A binder for this site on the DUF6699 domain-containing protein from Kwoniella faces a mixed chemical surface. Aliphatic and aromatic side chains lie among charged and hydroxyl groups, across helices, strands and loops, and any polar group that loses its water on binding needs a new partner.

Target sequence: MIKERFQPATSPKVEELHLLHATTGWSIRIANRLGVNITDVLTGIFDFFASPLYVDELGKMHPREQQYFEKRAQGFHDAFKGFRKSDALLGMTYFDGIKYDPDLVMRQVNYVATNVMVLSLAKC

Starting minibinder, 63 residues: MKEIIVFIFRLEDVNLPDGEFEERDEEFELETPAGYIIVVDLVAKFRNKETDTIFYIFKLRLL

Predicted starting complex, target first:
């Protein structure tokens, strides 16, 4: 068992961590009353992007992205099963890190807090 | 308590400050709250000598 996965993700500990993905404008809320740990971060990111992509979220996308999803929906079995939020990443599906970037956060959401960080994703 | 930052990098792309670097190359499974079984690699541990801050470098692929 790897002990590092239970280390606190921040110092000092926080009960709530928000990850801003600037490319999509999405925010991921990660919470643990005992303090957010590394496992909470990794599983929280995974589950968020594995969750369904709703119709209203599709409508807010750039037309080129919508065309991609429409072609995919015409795809035989993928359309039947629906889309995940990770499908909106257009292949940028590797976790690349989190960082504290208050200037970027202020530009994106007009608010800064020490428990709001930026999520970075990359292609394999 | 030192700040812990979770991230994945290609090691050749990382410009680490002066510190202690330990390659780990350890693979492990996690079960997520939504019920997925995922595979994560712990690639490295880095201790920043100046700030005494510990960083862990993980690799994780999304669906």
């Amino acid at each position: 068992m790897i002990k590092e996965r239970f280390q606190p993700a921040t110092s000092p500990k926080v009960e709530e961590l928000h990850l801003l993905h600037a490319t999509t404008g999405w925010s991921i809320r990660i919470a643990n009353r005992l303090g957010v740990n590394i496992t909470d971060v990794l599983t929280g990111i995974f589950d968020f992007f594995a969750s369904p992509l709703y119709v209203d979220e599709l409508g807010k996308m750039h037309p080129r992205e919508q065309q991609y999803f429409e072609k995919r929906a015409q795809g035989f079995h993928d359309a039947f099963k629906g889309f995940r939020k990770s499908d909106a990443l257009l292949g940028m599906t590797y976790f690349d890190g989190i960082k504290y970037d208050p200037d970027l956060v202020m530009r994106q959401v007009n608010y800064v807090a020490t428990n709001v960080m930026v999520l970075s994703l990359a292609k394999c | 308590m030192k700040e812990i930052i979770v991230f994945i990098f290609r090691l050749e792309d990382v410009n680490l400050p002066d510190g202690e670097f330990e390659e780990r190359d350890e693979e492990f499974e996690l079960e997520t709250p939504a019920g997925y079984i995922i595979v994560v690699d712990l690639v490295a541990k880095f201790r920043n000598k100046e700030t005494d801050t510990i960083f862990y470098i993980f690799k994780l692929r999304l669906l």

All structures and binding outcomes here are predictions drawn from a modeled interface, not measurements. Each design is compared with the working design, the best up to that point.

## Design 1: F9->Y/L62->N

F9->Y/L62->N is computed to be highly unfavorable. Binder F9 only grazes target D96, whereas L62, in the C-terminal loop, nestles among target F46, F49, T93 and L121. The variant cannot be placed reliably on the target. A polar amide in that largely nonpolar patch is the likelier cause, although the two changes are not separated.

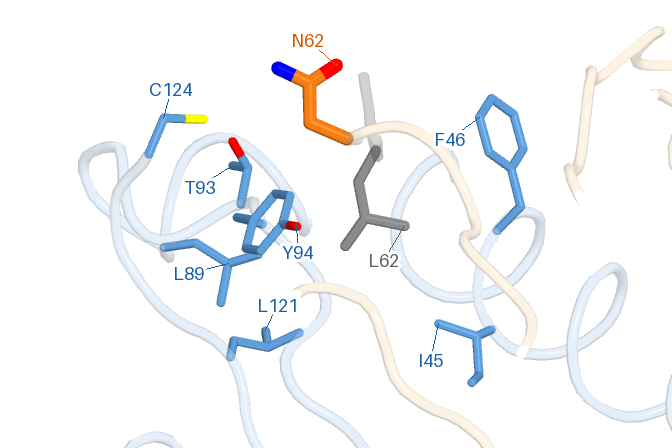
L62->N near target F46, T93 and L121, with the old side chain gray, the new one orange and target residues blue. Each close-up shows one of several predicted models, with close polar atoms joined by dashes; the text follows the consensus of the predictions, so the two can differ.

## Design 2: L30->E/R61->L

With L30->E/R61->L, predicted affinity is essentially unchanged, and the pair is not kept. On the binder's second strand, E30 gives up leucine's contacts with target L42 and T43 but forms a salt bridge with R5. Binder L61 loses arginine's hydrogen bond to target Y94 while resting against T93 and Y94. Gains and losses may cancel.

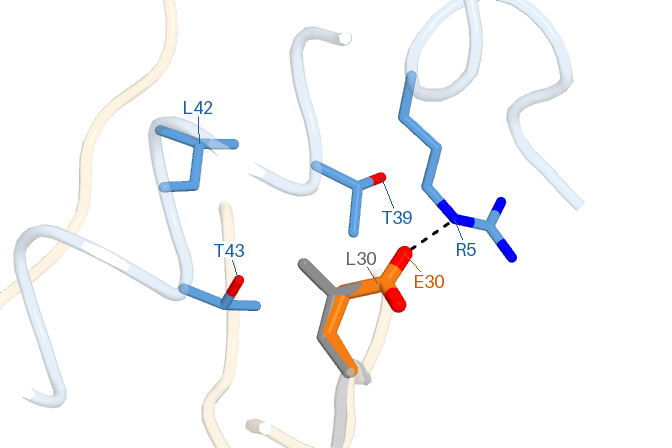
L30->E with target R5, T39, L42 and T43.

## Design 3: L62->S

L62->S is predicted to destabilize the complex severely. No dependable binding geometry remains. Serine is small and polar, so it probably cannot replace leucine against target F46, F49 and L121, even though its backbone could in principle still pair with T93.

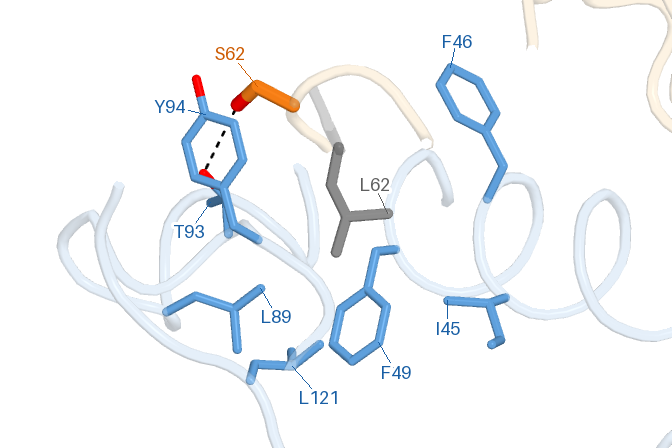
L62->S with target F46, F49, T93 and L121.

## Design 4: L62->V

The L62->V design is inferior by the score. Valine keeps the backbone hydrogen bond to target T93 and the contact with F49, but no longer reaches F46 or L121. Together with the polar replacements, this suggests that the position needs both nonpolar character and leucine's length.

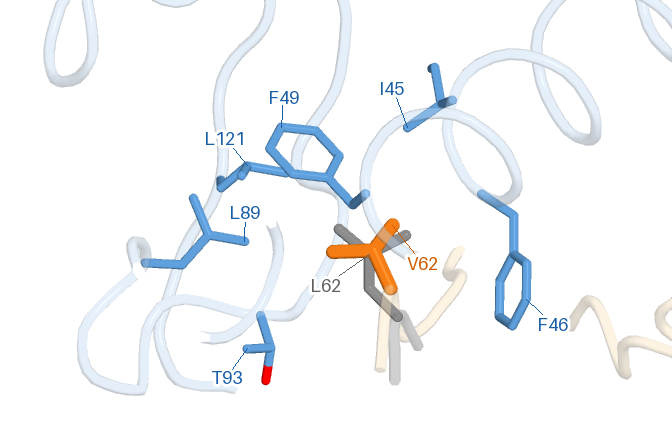
L62->V with target F46, F49, T93 and L121.

## Design 5: Y36->H/V40->A

Y36->H/V40->A is expected to give a weaker binder. Both positions lie on the binder's third strand. Histidine retains tyrosine's contacts with target F46 and A50, while alanine scarcely reaches target L42, which valine covers. Thinner nonpolar coverage of the target helix is a plausible cause, but neither change is tested alone.

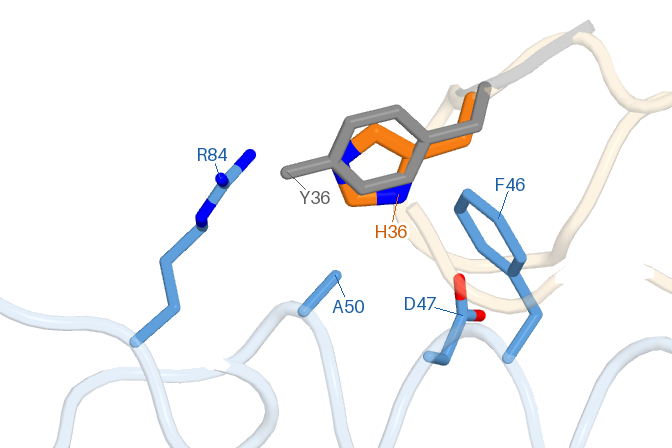
Y36->H with target F46, D47, A50 and R84.

## Design 6: I8->A

I8->A is computed to be roughly neutral and is not adopted. The shortened loop residue still touches target F95 but leaves D96. Isoleucine's extra bulk appears to contribute little in this arrangement of the loop.

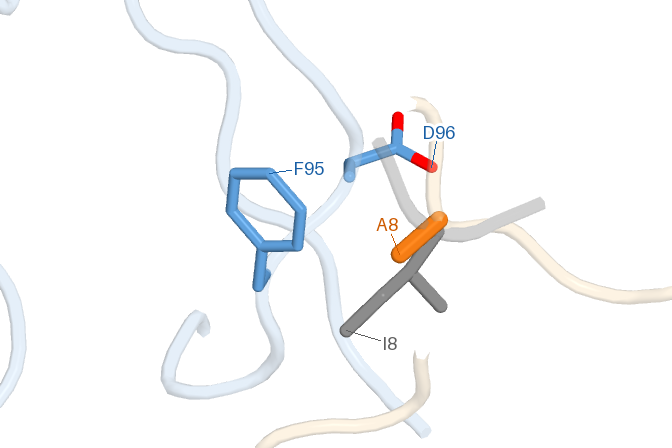
I8->A with target F95 and D96.

## Design 7: I38->D

Predicted affinity is far lower with I38->D. Binder I38, on the third strand, lies against target F46, and the aspartate variant has no trustworthy placement. Stripping water from a carboxylate beside an aromatic ring is probably too costly.

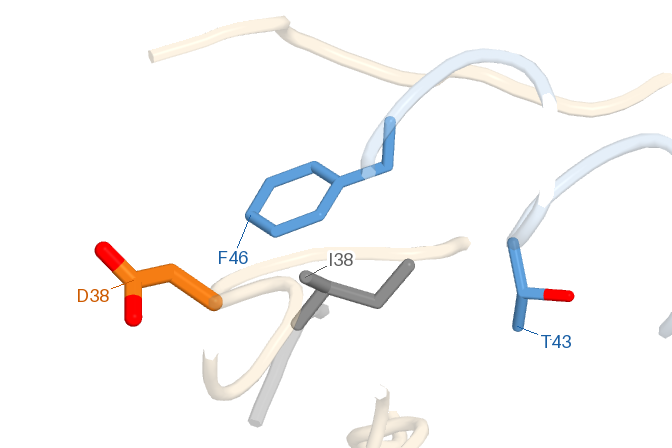
Binder I38->D with target T43 and F46.

## Design 8: V6->P

V6->P is predicted to stabilize the complex and enters the working design. In the binder's N-terminal loop, valine contacts target I38 and F95 and forms a backbone hydrogen bond with I98. Proline instead sits against target I98 and M117, and binder I4 gains target V14 and N115. Proline has no amide hydrogen and restricts the backbone, so it may favor a shifted loop whose packing outweighs the lost bond.

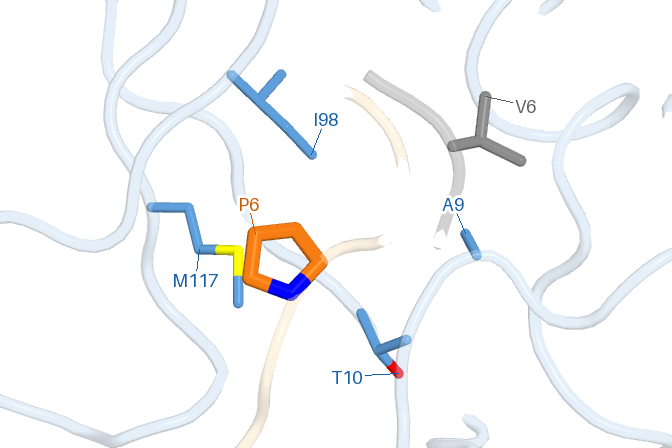
V6->P with target A9, T10, I98 and M117, the old binder overlaid on the new pose.

## Design 9: L30->R

L30->R is far inferior by the score. Binder L30 now contacts target R5, T39, L42 and T43, whereas the arginine variant finds no convincing fit. Because glutamate is tolerated here in design 2, charge as such seems an insufficient explanation. Repulsion from target R5, or arginine's greater length, fits both results.

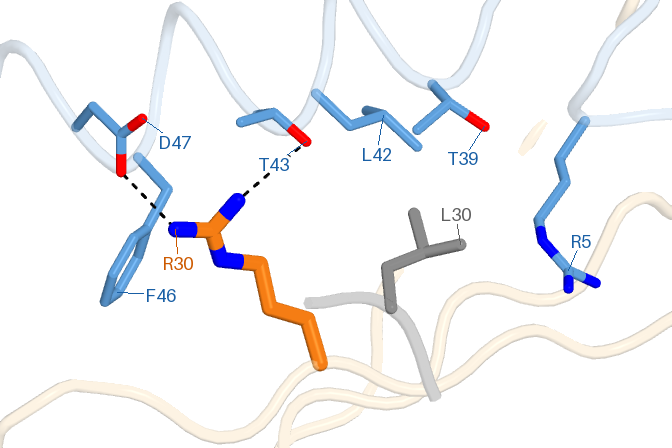
L30->R with target R5, T39, L42 and T43.

## Design 10: T32->H

T32->H is computed to be strongly unfavorable. Like threonine, histidine at this second-strand position touches target T43 and hydrogen-bonds to D47. The losses appear nearby: binder A34 loses its packing and backbone hydrogen bond with target D47, and binder Y36 separates from target A50. The larger ring may push the adjoining loop off the helix.

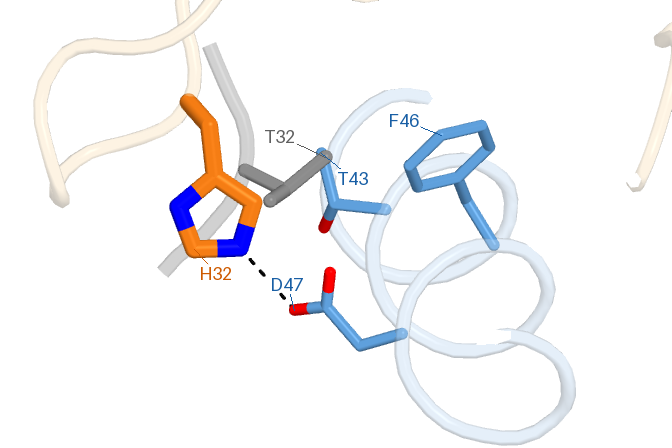
T32->H with target T43, F46 and D47.

## Design 11: K45->L

K45->L leaves predicted affinity about level, so lysine stays. On the third strand, K45 forms a salt bridge with target E4, while leucine makes no lasting contact. The bridge seems to add little, as is common for ion pairs that compete with water.

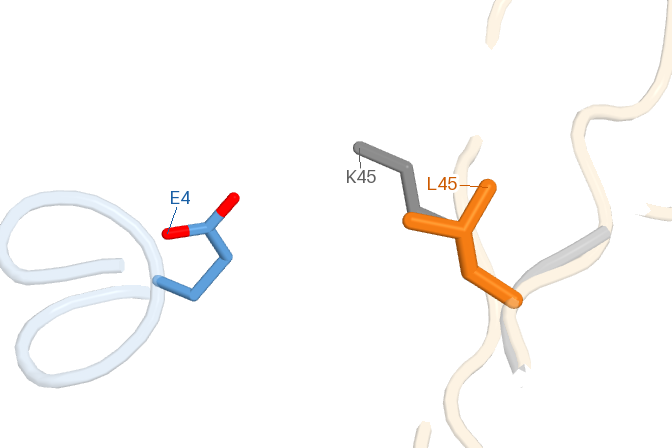
K45->L with target E4.

## Design 12: L42->F/L60->F

Predicted affinity is higher with L42->F/L60->F, and both changes are carried forward. On the third strand, binder L42 only brushes target E4, whereas F42 meets target I2. In the C-terminal loop, F60 preserves leucine's contacts with target L42, F46 and F95, including the backbone bond to F95, and also reaches I45. Elsewhere, binder R10 gains a salt bridge with target D96, and binder Y36 a hydrogen bond to target R84. Fuller nonpolar packing may explain the gain, though neither phenylalanine can be credited alone.

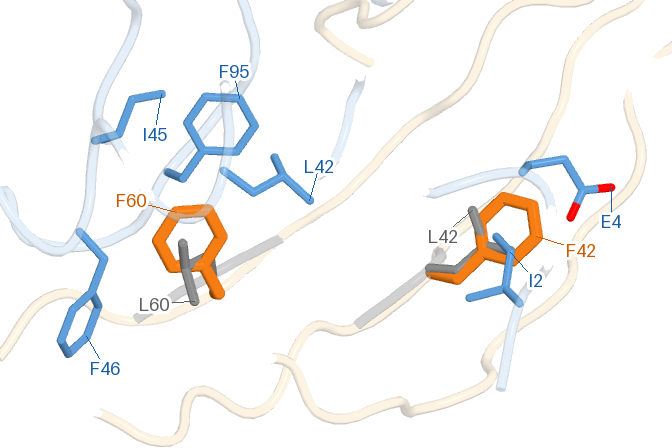
Binder L42->F/L60->F with target I2, E4, L42, I45, F46 and F95.

## Design 13: R10->Y

The R10->Y variant is expected to be a weaker binder. Loop residue R10 pairs with target D96, despite lying near the positive K99. Tyrosine spreads over target D96, G97, K99 and S120 but cannot form a salt bridge, and hydrogen bonds to target R84 and Q7 disappear elsewhere. The added contact apparently does not repay these polar losses.

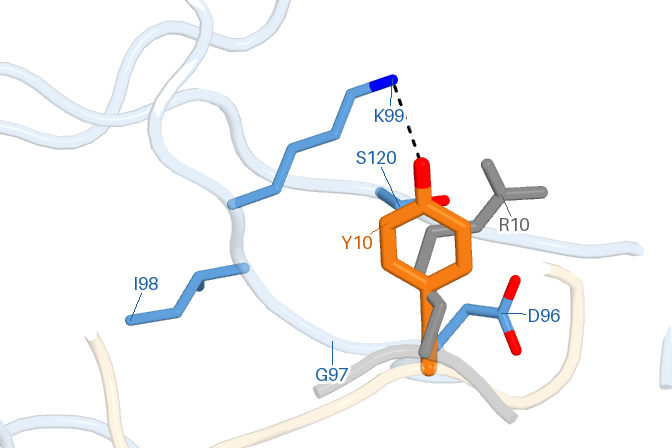
R10->Y with target D96, G97, K99 and S120.

## Design 14: K59->R

K59->R is computed to be favorable and joins the working design. On the fourth strand, arginine maintains lysine's salt bridge with target D96 and adds hydrogen bonds to the backbone of target F95 and C124. Its guanidinium group can serve several acceptors at once, which probably outweighs the accompanying loss of binder R10's bridge to D96 and binder Y36's bond to target R84.

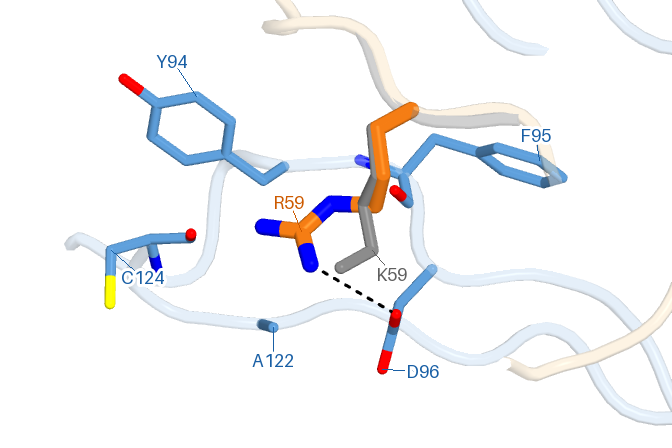
K59->R with target F95, D96 and C124.

## Design 15: P6->R

With P6->R, predicted affinity is lower. Proline's packing against target I98 and M117 gives way to glancing contacts with A9 and Y100. A flexible, charged side chain appears less suited to this nonpolar region than a compact ring.

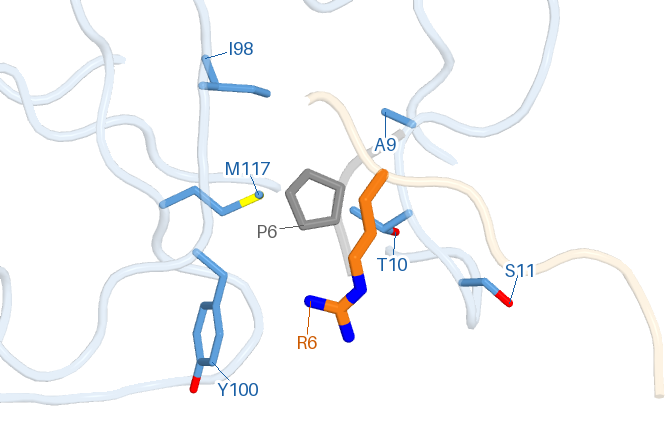
P6->R with target A9, I98, Y100 and M117.

## Design 16: F7->Y/R10->Y

F7->Y/R10->Y is predicted to destabilize the complex greatly. Binder Y7 keeps phenylalanine's contacts along target loop residues A9 to S11, adding P8 and a hydrogen bond to S11. Binder Y10 lies on target D96 and K99 rather than G97 and S120, while binder R59 loses its bonds to target D96 and F95. Y10 may crowd out R59, and it is unfavorable alone in design 13, but the share due to Y7 is unknown.

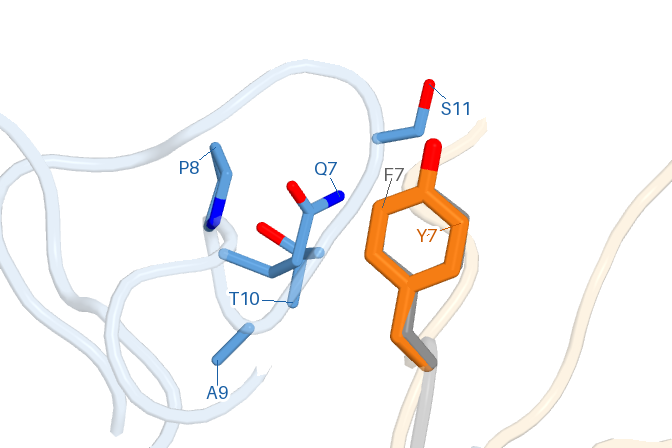
F7->Y with target P8, A9, T10 and S11.

## The resulting design

The best overall is design 14, which carries V6->P/L42->F/K59->R/L60->F. It is far superior to the start by the score, and its interface is modeled with confidence.

Final sequence: MKEIIPFIFRLEDVNLPDGEFEERDEEFELETPAGYIIVVDFVAKFRNKETDTIFYIFRFRLL

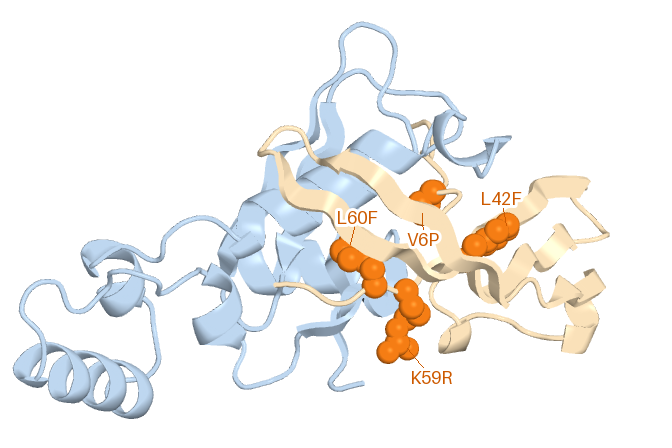
The final complex, with the target pale blue, the binder pale orange and the side chains changed by V6->P/L42->F/K59->R/L60->F as orange spheres.

## What the target wants from a binder

The predictions favor nonpolar coverage of the target helix bearing L42, I45, F46 and F49. Binder I38 and a full-length leucine at 62 are central, with Y36 and V40 preferred as a pair, as are F42 and F60. The backbones of binder positions 60 and 62 also pair with target F95 and T93.

Around this core, they favor a small residue such as threonine at binder position 32 beside target D47, proline at 6 against target I98 and M117, and arginine at 59 to engage target D96 and nearby backbone. Binder positions 8 and 45 appear more tolerant, although 8 is tested only before the loop shifts.

The changes to avoid in the binder, by these predictions, are polar or shorter residues at 62, aspartate at 38, arginine at 6 or 30, histidine at 32 and tyrosine at 10.